Engineer: The target is a BolA-like protein. Where does our 83-residue minibinder sit on it?

Analyst: Along an exposed strand edge and the helix beside it. Every structure here is modeled, so each effect on binding is a prediction rather than a measurement.

Engineer: Here is the target sequence: MSRIERIQEKLSVLKPHFQEIIDESYKHASHYDGIHSHIKIRIAAETLQGKSLIVSHRTINNLLADEFNSGLHALSIEVI

And the starting binder: MSLKIKAIEVEVNISKDLREEAEKIIQKIKEIDPNLTEEELKIHRDMIFQALLKLKNGEKVSFSIMSDADGTLHEFVFTPKQQ

The two are predicted to dock like this:
Amino acid sequence: MSRIERIQEKLSVLKPHFQEIIDESYKHASHYDGIHSHIKIRIAAETLQGKSLIVSHRTINNLLADEFNSGLHALSIEVI
Amino acid sequence: MSLKIKAIEVEVNISKDLREEAEKIIQKIKEIDPNLTEEELKIHRDMIFQALLKLKNGEKVSFSIMSDADGTLHEFVFTPKQQ
């Protein structure tokens, strides 16, 4: 299962009505474990509505803890 | 495994040149990880600049970078200001 597929699965617990996961690592050659080290997430979910900006972004980052520990180096989050 | 998160709240002057604002954030990243290559910094700078464009349009955005040295995720949470 690819990193993008794993992220899609992990974010599904938020029941998003929109999510987009974009690889930004096409210019980055020095990766441990290789592919998709720089990711952008665009997400809209009712479970994120009413939460503060910090709480929403931390919720997402915590859901992806295993990815950060296995080669996800940078993440941009856009909560729509 | 637990993830150590250090959140950094950053006020961004959306009335100024966003490339200059992105560079300020890049300087903070260099302090966190001084061994980043110019290629890595170029990618990070572009991602941050694109995030700041979305911030100026009213979106809620952040940029996070993993420090392999201590396993800490540094989360930059952007807030807009006009002045």
């Amino acid at each position: 299962m690819s990193r993008i597929e794993r992220i899609q699965e992990k974010l599904s617990v938020l029941k998003p009505h929109f999510q987009e996961i974009i690889d930004e690592s096409y210019k980055h050659a020095s990766h441990y474990d290789g592919i998709h080290s720089h990711i952008k997430i665009r997400i809209a979910a009712e479970t994120l509505q009413g939460k503060s900006l910090i709480v929403s972004h931390r919720t997402i980052n915590n859901l992806l803890a295993d990815e950060f520990n296995s080669g996800l180096h940078a993440l941009s989050i856009e909560v729509i | 495994m637990s993830l150590k998160i250090k959140a950094i709240e950053v006020e961004v002057n959306i009335s100024k040149d966003l490339r200059e604002e992105a560079e300020k954030i890049i300087q903070k990243i260099k302090e966190i990880d001084p061994n980043l290559t110019e290629e890595e910094l170029k990618i990070h700078r572009d991602m941050i600049f694109q995030a700041l464009l979305k911030l100026k349009n009213g979106e809620k955005v952040s940029f996070s970078i993993m420090s392999d040295a201590d396993g800490t995720l540094h989360e930059f949470v952007f807030t807009p200001k006009q002045q």

How do they meet?

Analyst: The binder's second strand pairs with the target's, joining K60, S62 and S64 by backbone hydrogen bonds to target V79, I77 and L75, respectively. Its third strand faces the target helix around H57 and N61, while its second helix lies against target E24, H28 and H38.

Engineer: What happens in the first step, with binder mutations E40L and K60Y?

Analyst: Predicted affinity decreases sharply. L40, in the second helix, picks up target Y32, where the glutamate had no stable partner. Y60 still touches target L53 but loses the backbone bond to V79. That may loosen the strand pairing, though this step cannot separate the two mutations.

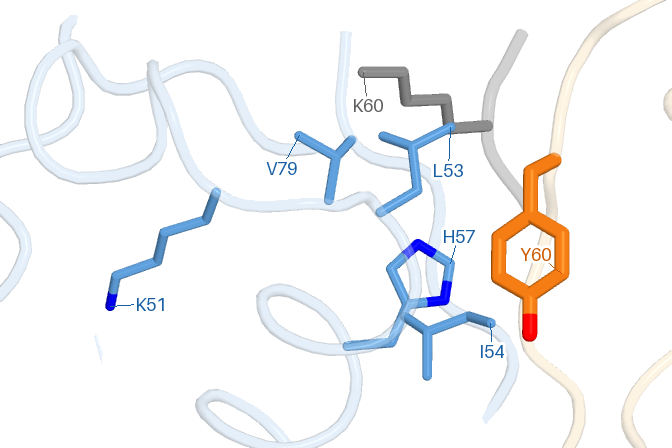
K60Y near target L53 and V79, with the old side chain gray, the new one orange and target residues blue. Dashes in these pictures mark polar contacts in a single prediction; only those that persist from model to model count as bonds in the text.

Engineer: And A51I, in the second helix?

Analyst: Predicted binding is weaker. Alanine only grazes target S76, whereas isoleucine presses against it, and binder H44 loses its hydrogen bond to target H38. The extra bulk may nudge the helix out of place.

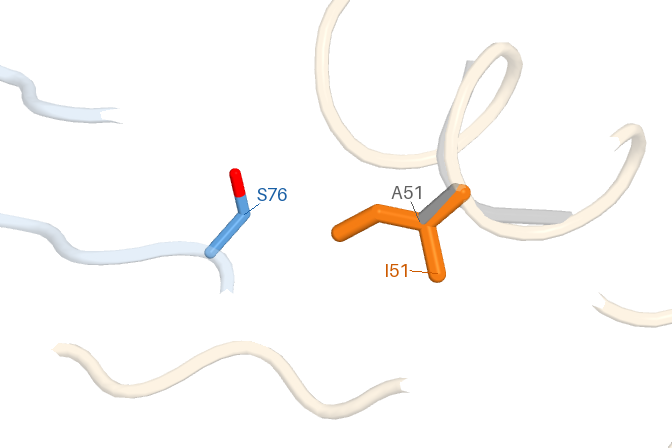
A51I beside target S76.

Engineer: What about F63S, on the pairing strand?

Analyst: That brings a large predicted loss. The phenylalanine ring rests on target A74 and S76, while serine hardly reaches the target. Binder H44 and I65 also lose contacts. Removing the ring probably leaves a gap over the target's sheet.

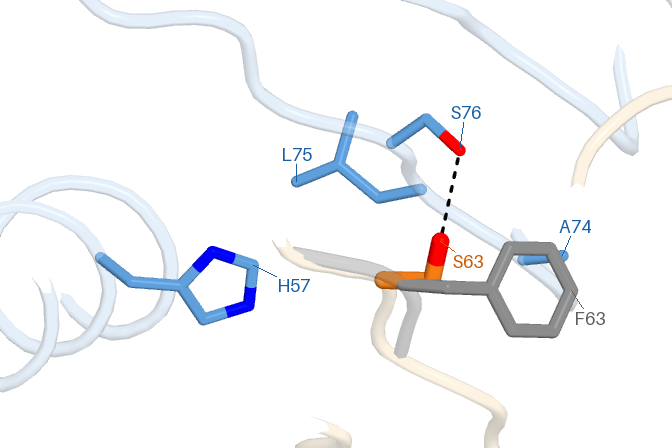
F63S with target H57, A74, L75 and S76.

Engineer: Next along that strand, S64I with I65T?

Analyst: Predicted affinity is far lower, and the binder shifts. S64 hydrogen-bonds to target N61 and pairs with the backbone of L75. I64 does neither, and T65 takes over both roles, leaving target H73. This suggests that the strand slips out of register.

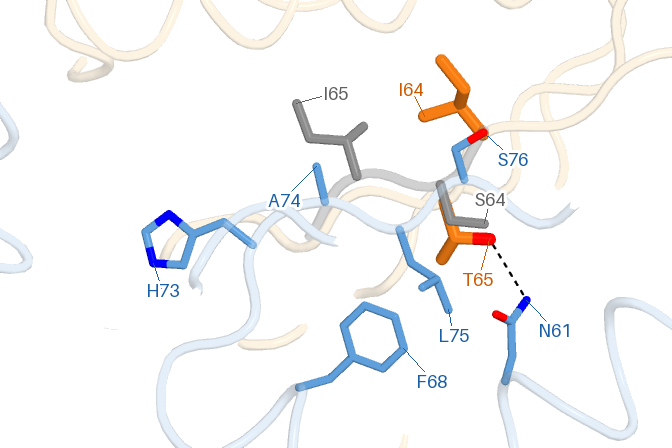
S64I and I65T near target N61, H73 and L75.

Engineer: Does H44M change anything?

Analyst: Predicted affinity is essentially unchanged. The histidine's hydrogen bond to target H38 gives way to methionine resting on H73, while binder E40 gains hydrogen bonds to both target histidines, perhaps compensating. The parent sequence is still the starting one.

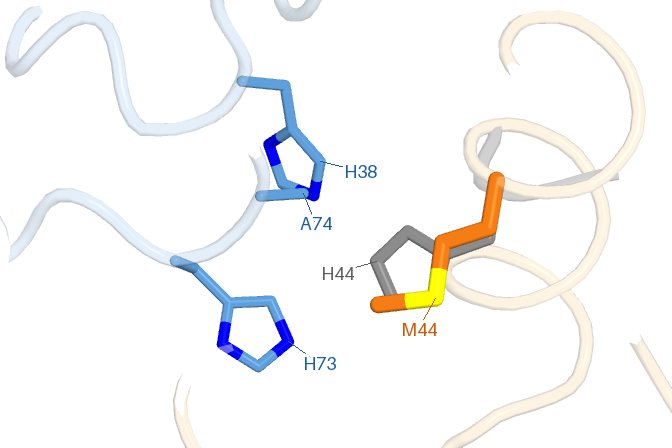
H44M with target H38, H73 and A74.

Engineer: What does E40L do alone?

Analyst: Predicted binding is much weaker, so this mutation could suffice to explain the first step. Leucine only brushes target Y32 and H73, and the helix's contacts rearrange: binder I43 leaves target H38, and binder M47 leaves target E24. Glutamate may suit these polar surroundings better, but it has no consistent partner in the parent sequence, so the cause is unclear.

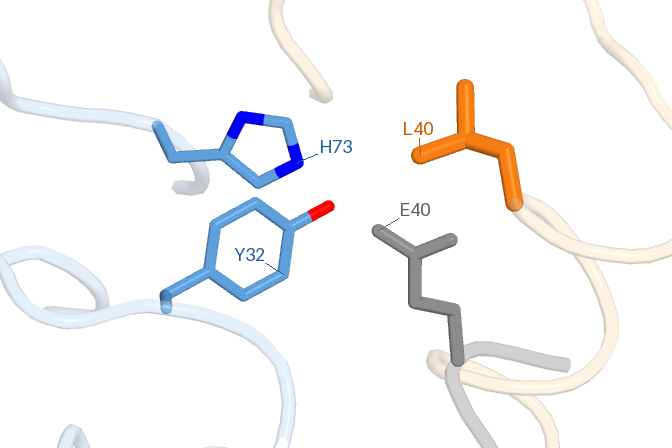
E40L near target Y32 and H73, with the old binder laid onto the new pose.

Engineer: How about F63L together with S64T?

Analyst: This is expected to be a much weaker binder. L63 keeps the ring's contact with target S76 but not A74. T64 preserves serine's hydrogen bonds and adds packing on target N61 and F68, while binder L73 loses N61. Poorer coverage at 63 would fit the F63S result, but either mutation could contribute.

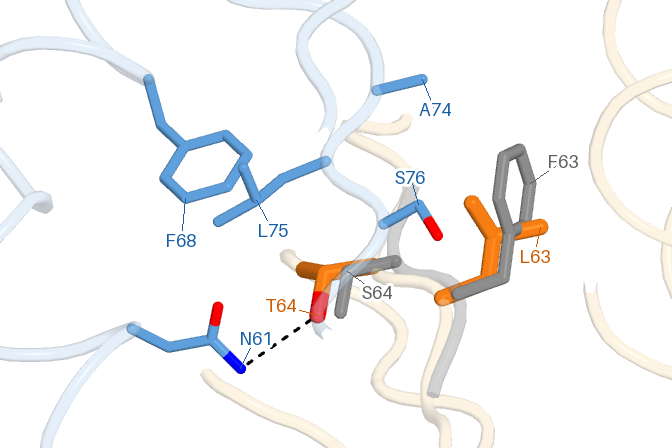
F63L and S64T with target N61, F68, A74 and S76.

Engineer: And S64T paired with L36I?

Analyst: Predicted affinity decreases. L36, in a loop, skims target H73, and I36 has no lasting contact. T64 again keeps its hydrogen bonds, and again binder L73 loses target N61 and binder I65 loses H73. Threonine's extra methyl may crowd its neighbors, though it never appears alone.

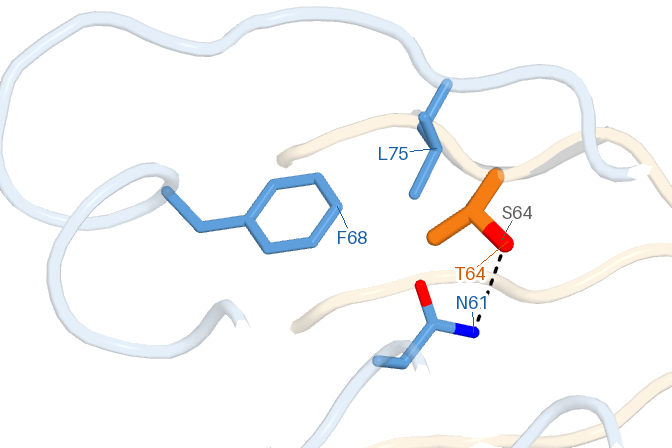
S64T with target N61, F68 and L75.

Engineer: What comes of M47L and D68R?

Analyst: Predicted affinity is lower. In the second helix, L47 touches target E24 and H38 just as methionine does. In a loop, D68 is at the fringe of target Y32, whereas R68 lies against H73. Neither the contacts nor the paired mutations reveal the cause.

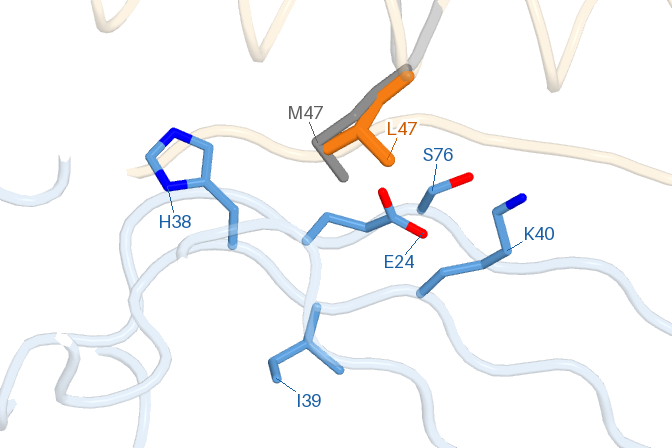
M47L near target E24 and H38.

Engineer: Back on the pairing strand, K60A with S62V?

Analyst: The predicted loss is large. A60 still touches target L53 but loses the backbone bond to V79. V62 stays paired with target I77 and gains L53, yet has no hydroxyl to hydrogen-bond with H57 as serine does. The added nonpolar contact apparently cannot repay those losses.

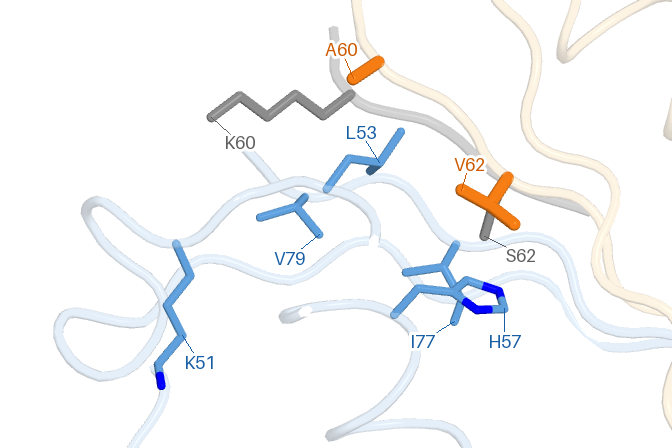
K60A and S62V near target L53, H57, I77 and V79.

Engineer: What does the charge reversal E59R do?

Analyst: Predicted binding is about the same, so it isn't carried forward. This loop glutamate sits near target E78, a like charge, and arginine forms a salt bridge there instead. However, it also approaches target R42, and binder F63 loses target S76, which may offset the benefit.

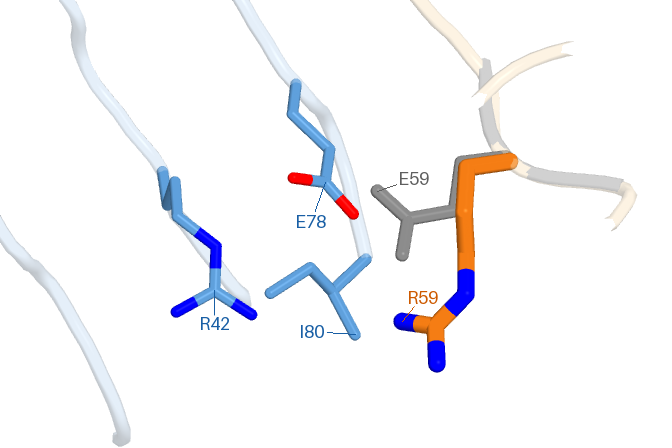
E59R with target R42, E78 and I80.

Engineer: And V61E, on the pairing strand?

Analyst: Predicted affinity decreases steeply. Valine lies against target E78. Glutamate gains a salt bridge to target K40 and a hydrogen bond to S76, but puts negative charge right beside E78. Repulsion and the cost of shedding water plausibly outweigh the new bonds.

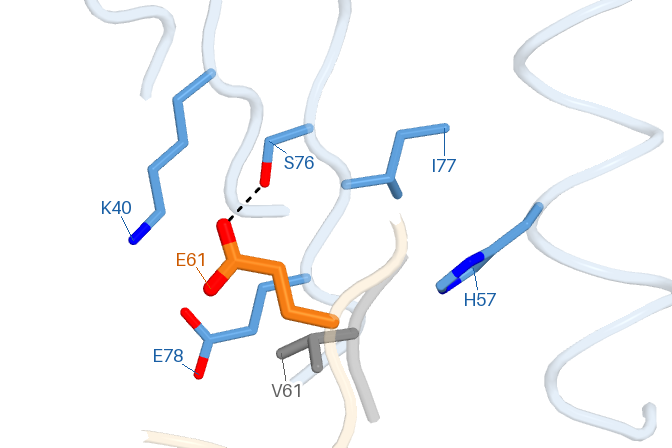
V61E with target K40, S76 and E78.

Engineer: What about I5K combined with E59R?

Analyst: Predicted affinity increases, and this becomes the parent sequence. On the first strand, I5 scarcely reaches the target helix, whereas K5 hydrogen-bonds to target N62 despite the nearby positive R58. R59 again bridges to target E78, which binder K54 now packs against too. Since E59R alone is neutral, the lysine seems to matter, either by itself or in combination.

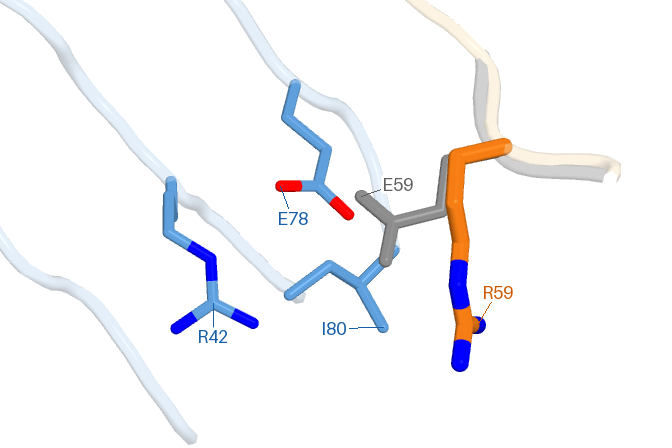
E59R, in the step with I5K, near target R42, E78 and I80.

Engineer: On that background, what does V77Y do?

Analyst: Predicted binding is stronger, so Y77 joins K5 and R59 in the parent sequence. Both valine and tyrosine reach from the third strand to target L53, I54 and H57. The partners are the same, but the ring probably covers this largely nonpolar patch more fully. Binder R59 also gains target I80.

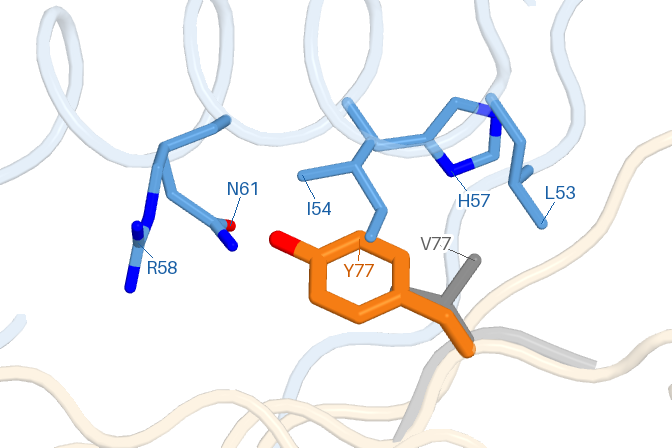
V77Y with target L53, I54 and H57.

Engineer: And L3M, near the binder's N terminus?

Analyst: Predicted affinity holds level, and the parent sequence keeps leucine. Both side chains rest on target A65 and F68, so either nonpolar shape seems to serve.

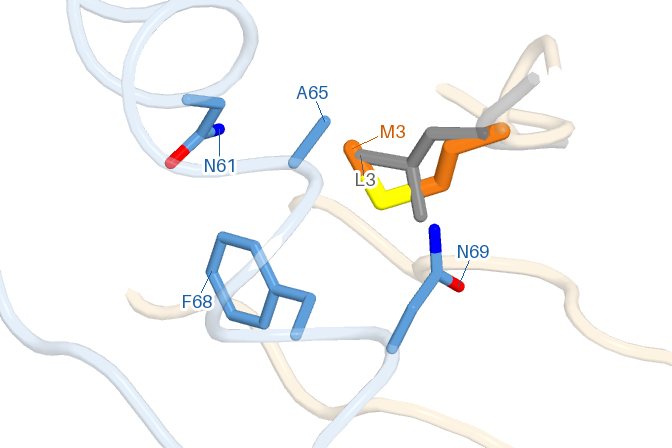
L3M beside target A65 and F68.

Engineer: How does L73T fare, on the third strand?

Analyst: It is expected to be a weaker binder. Leucine spans target N61 and F68, while the shorter threonine reaches only F68. Binder S64 also loses its hydrogen bond to N61, so leucine may help hold that polar contact in place.

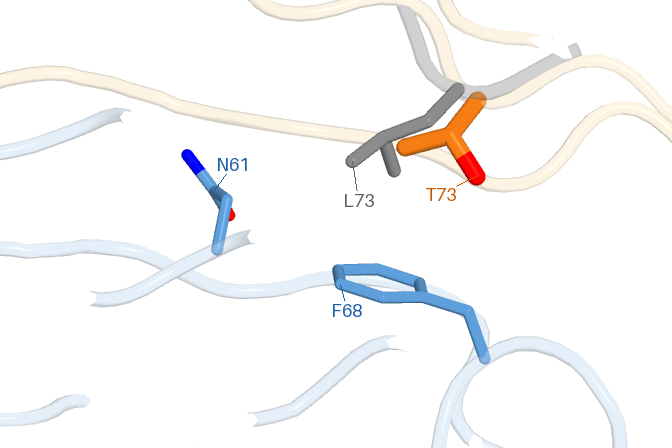
L73T with target N61 and F68.

Engineer: What follows from K5E and S64W?

Analyst: Predicted binding is far weaker. E5 trades lysine's hydrogen bond to target N62 for a salt bridge with R58. W64 leans on target A74 but loses both the N61 hydrogen bond and the backbone pairing with L75. Tryptophan is probably too bulky here, though the two effects aren't separated.

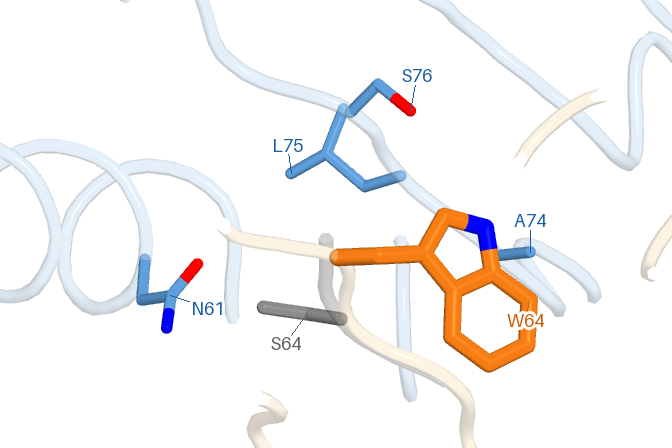
S64W with target N61, A74, L75 and S76.

Engineer: And S2G?

Analyst: There is no clear predicted gain or loss, and it isn't kept. Serine, in the terminal loop, is barely within reach of target N69. Glycine makes a backbone hydrogen bond to it, but a bond at a flexible end may be worth little.

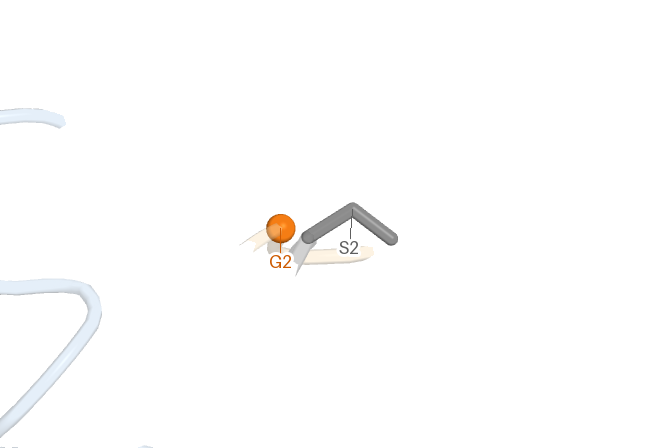
S2G, with no target residue close enough to be drawn.

Engineer: What about E39A with M66F?

Analyst: Predicted affinity is much the same, so the parent sequence stands. E39, in the second helix, only grazes target H28 and A29, and alanine makes no regular contact. At the pairing strand's end, F66 retains target F68 and the backbone pairing with H73 while losing its other H73 contacts. Together the changes appear tolerated.

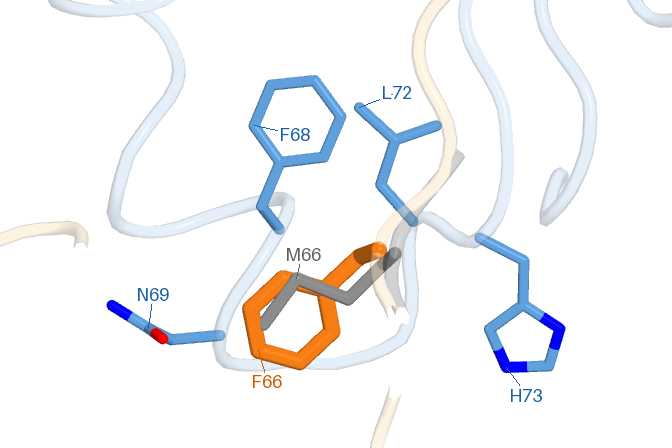
M66F near target F68 and H73.

Engineer: Which design comes out best overall?

Analyst: The one carrying I5K, E59R and V77Y, with higher predicted affinity than the start and a confidently modeled interface: MSLKKKAIEVEVNISKDLREEAEKIIQKIKEIDPNLTEEELKIHRDMIFQALLKLKNGRKVSFSIMSDADGTLHEFYFTPKQQ

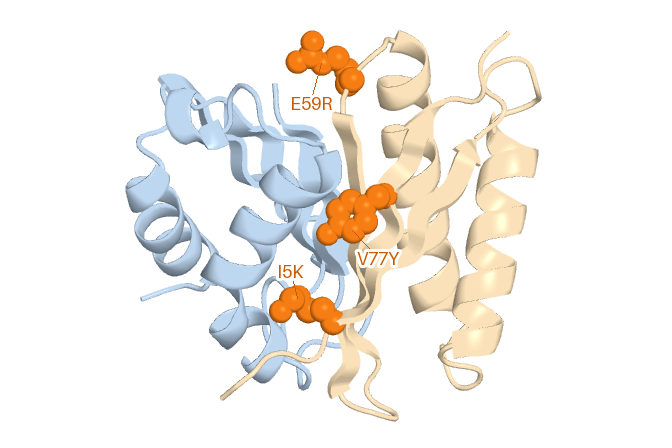
The final complex, with the target pale blue, the binder pale orange and side chains that differ from the start as orange spheres.

Engineer: So what does this target want from a binder?

Analyst: The predictions favor an intact strand, binder residues 60 to 66, paired with the target's edge from V79 to H73. That strand does best with small serines at 62 and 64 for target H57 and N61, an uncharged valine at 61 beside target E78, and phenylalanine at 63 over target A74 and S76. Some of that evidence comes from paired mutations.

Against the target helix, they favor tyrosine at binder 77 and leucine at 73, with lysine at 5 reaching target N62, accompanied by arginine at 59 for target E78. Binder positions 2, 3 and 44 appear more forgiving.

They disfavor bulk at binder 51 or 64, negative charge at 61, leucine in place of E40, and smaller side chains at 63 or 73. A new contact seldom improves predicted binding when it disturbs the strand pairing or the packing around it.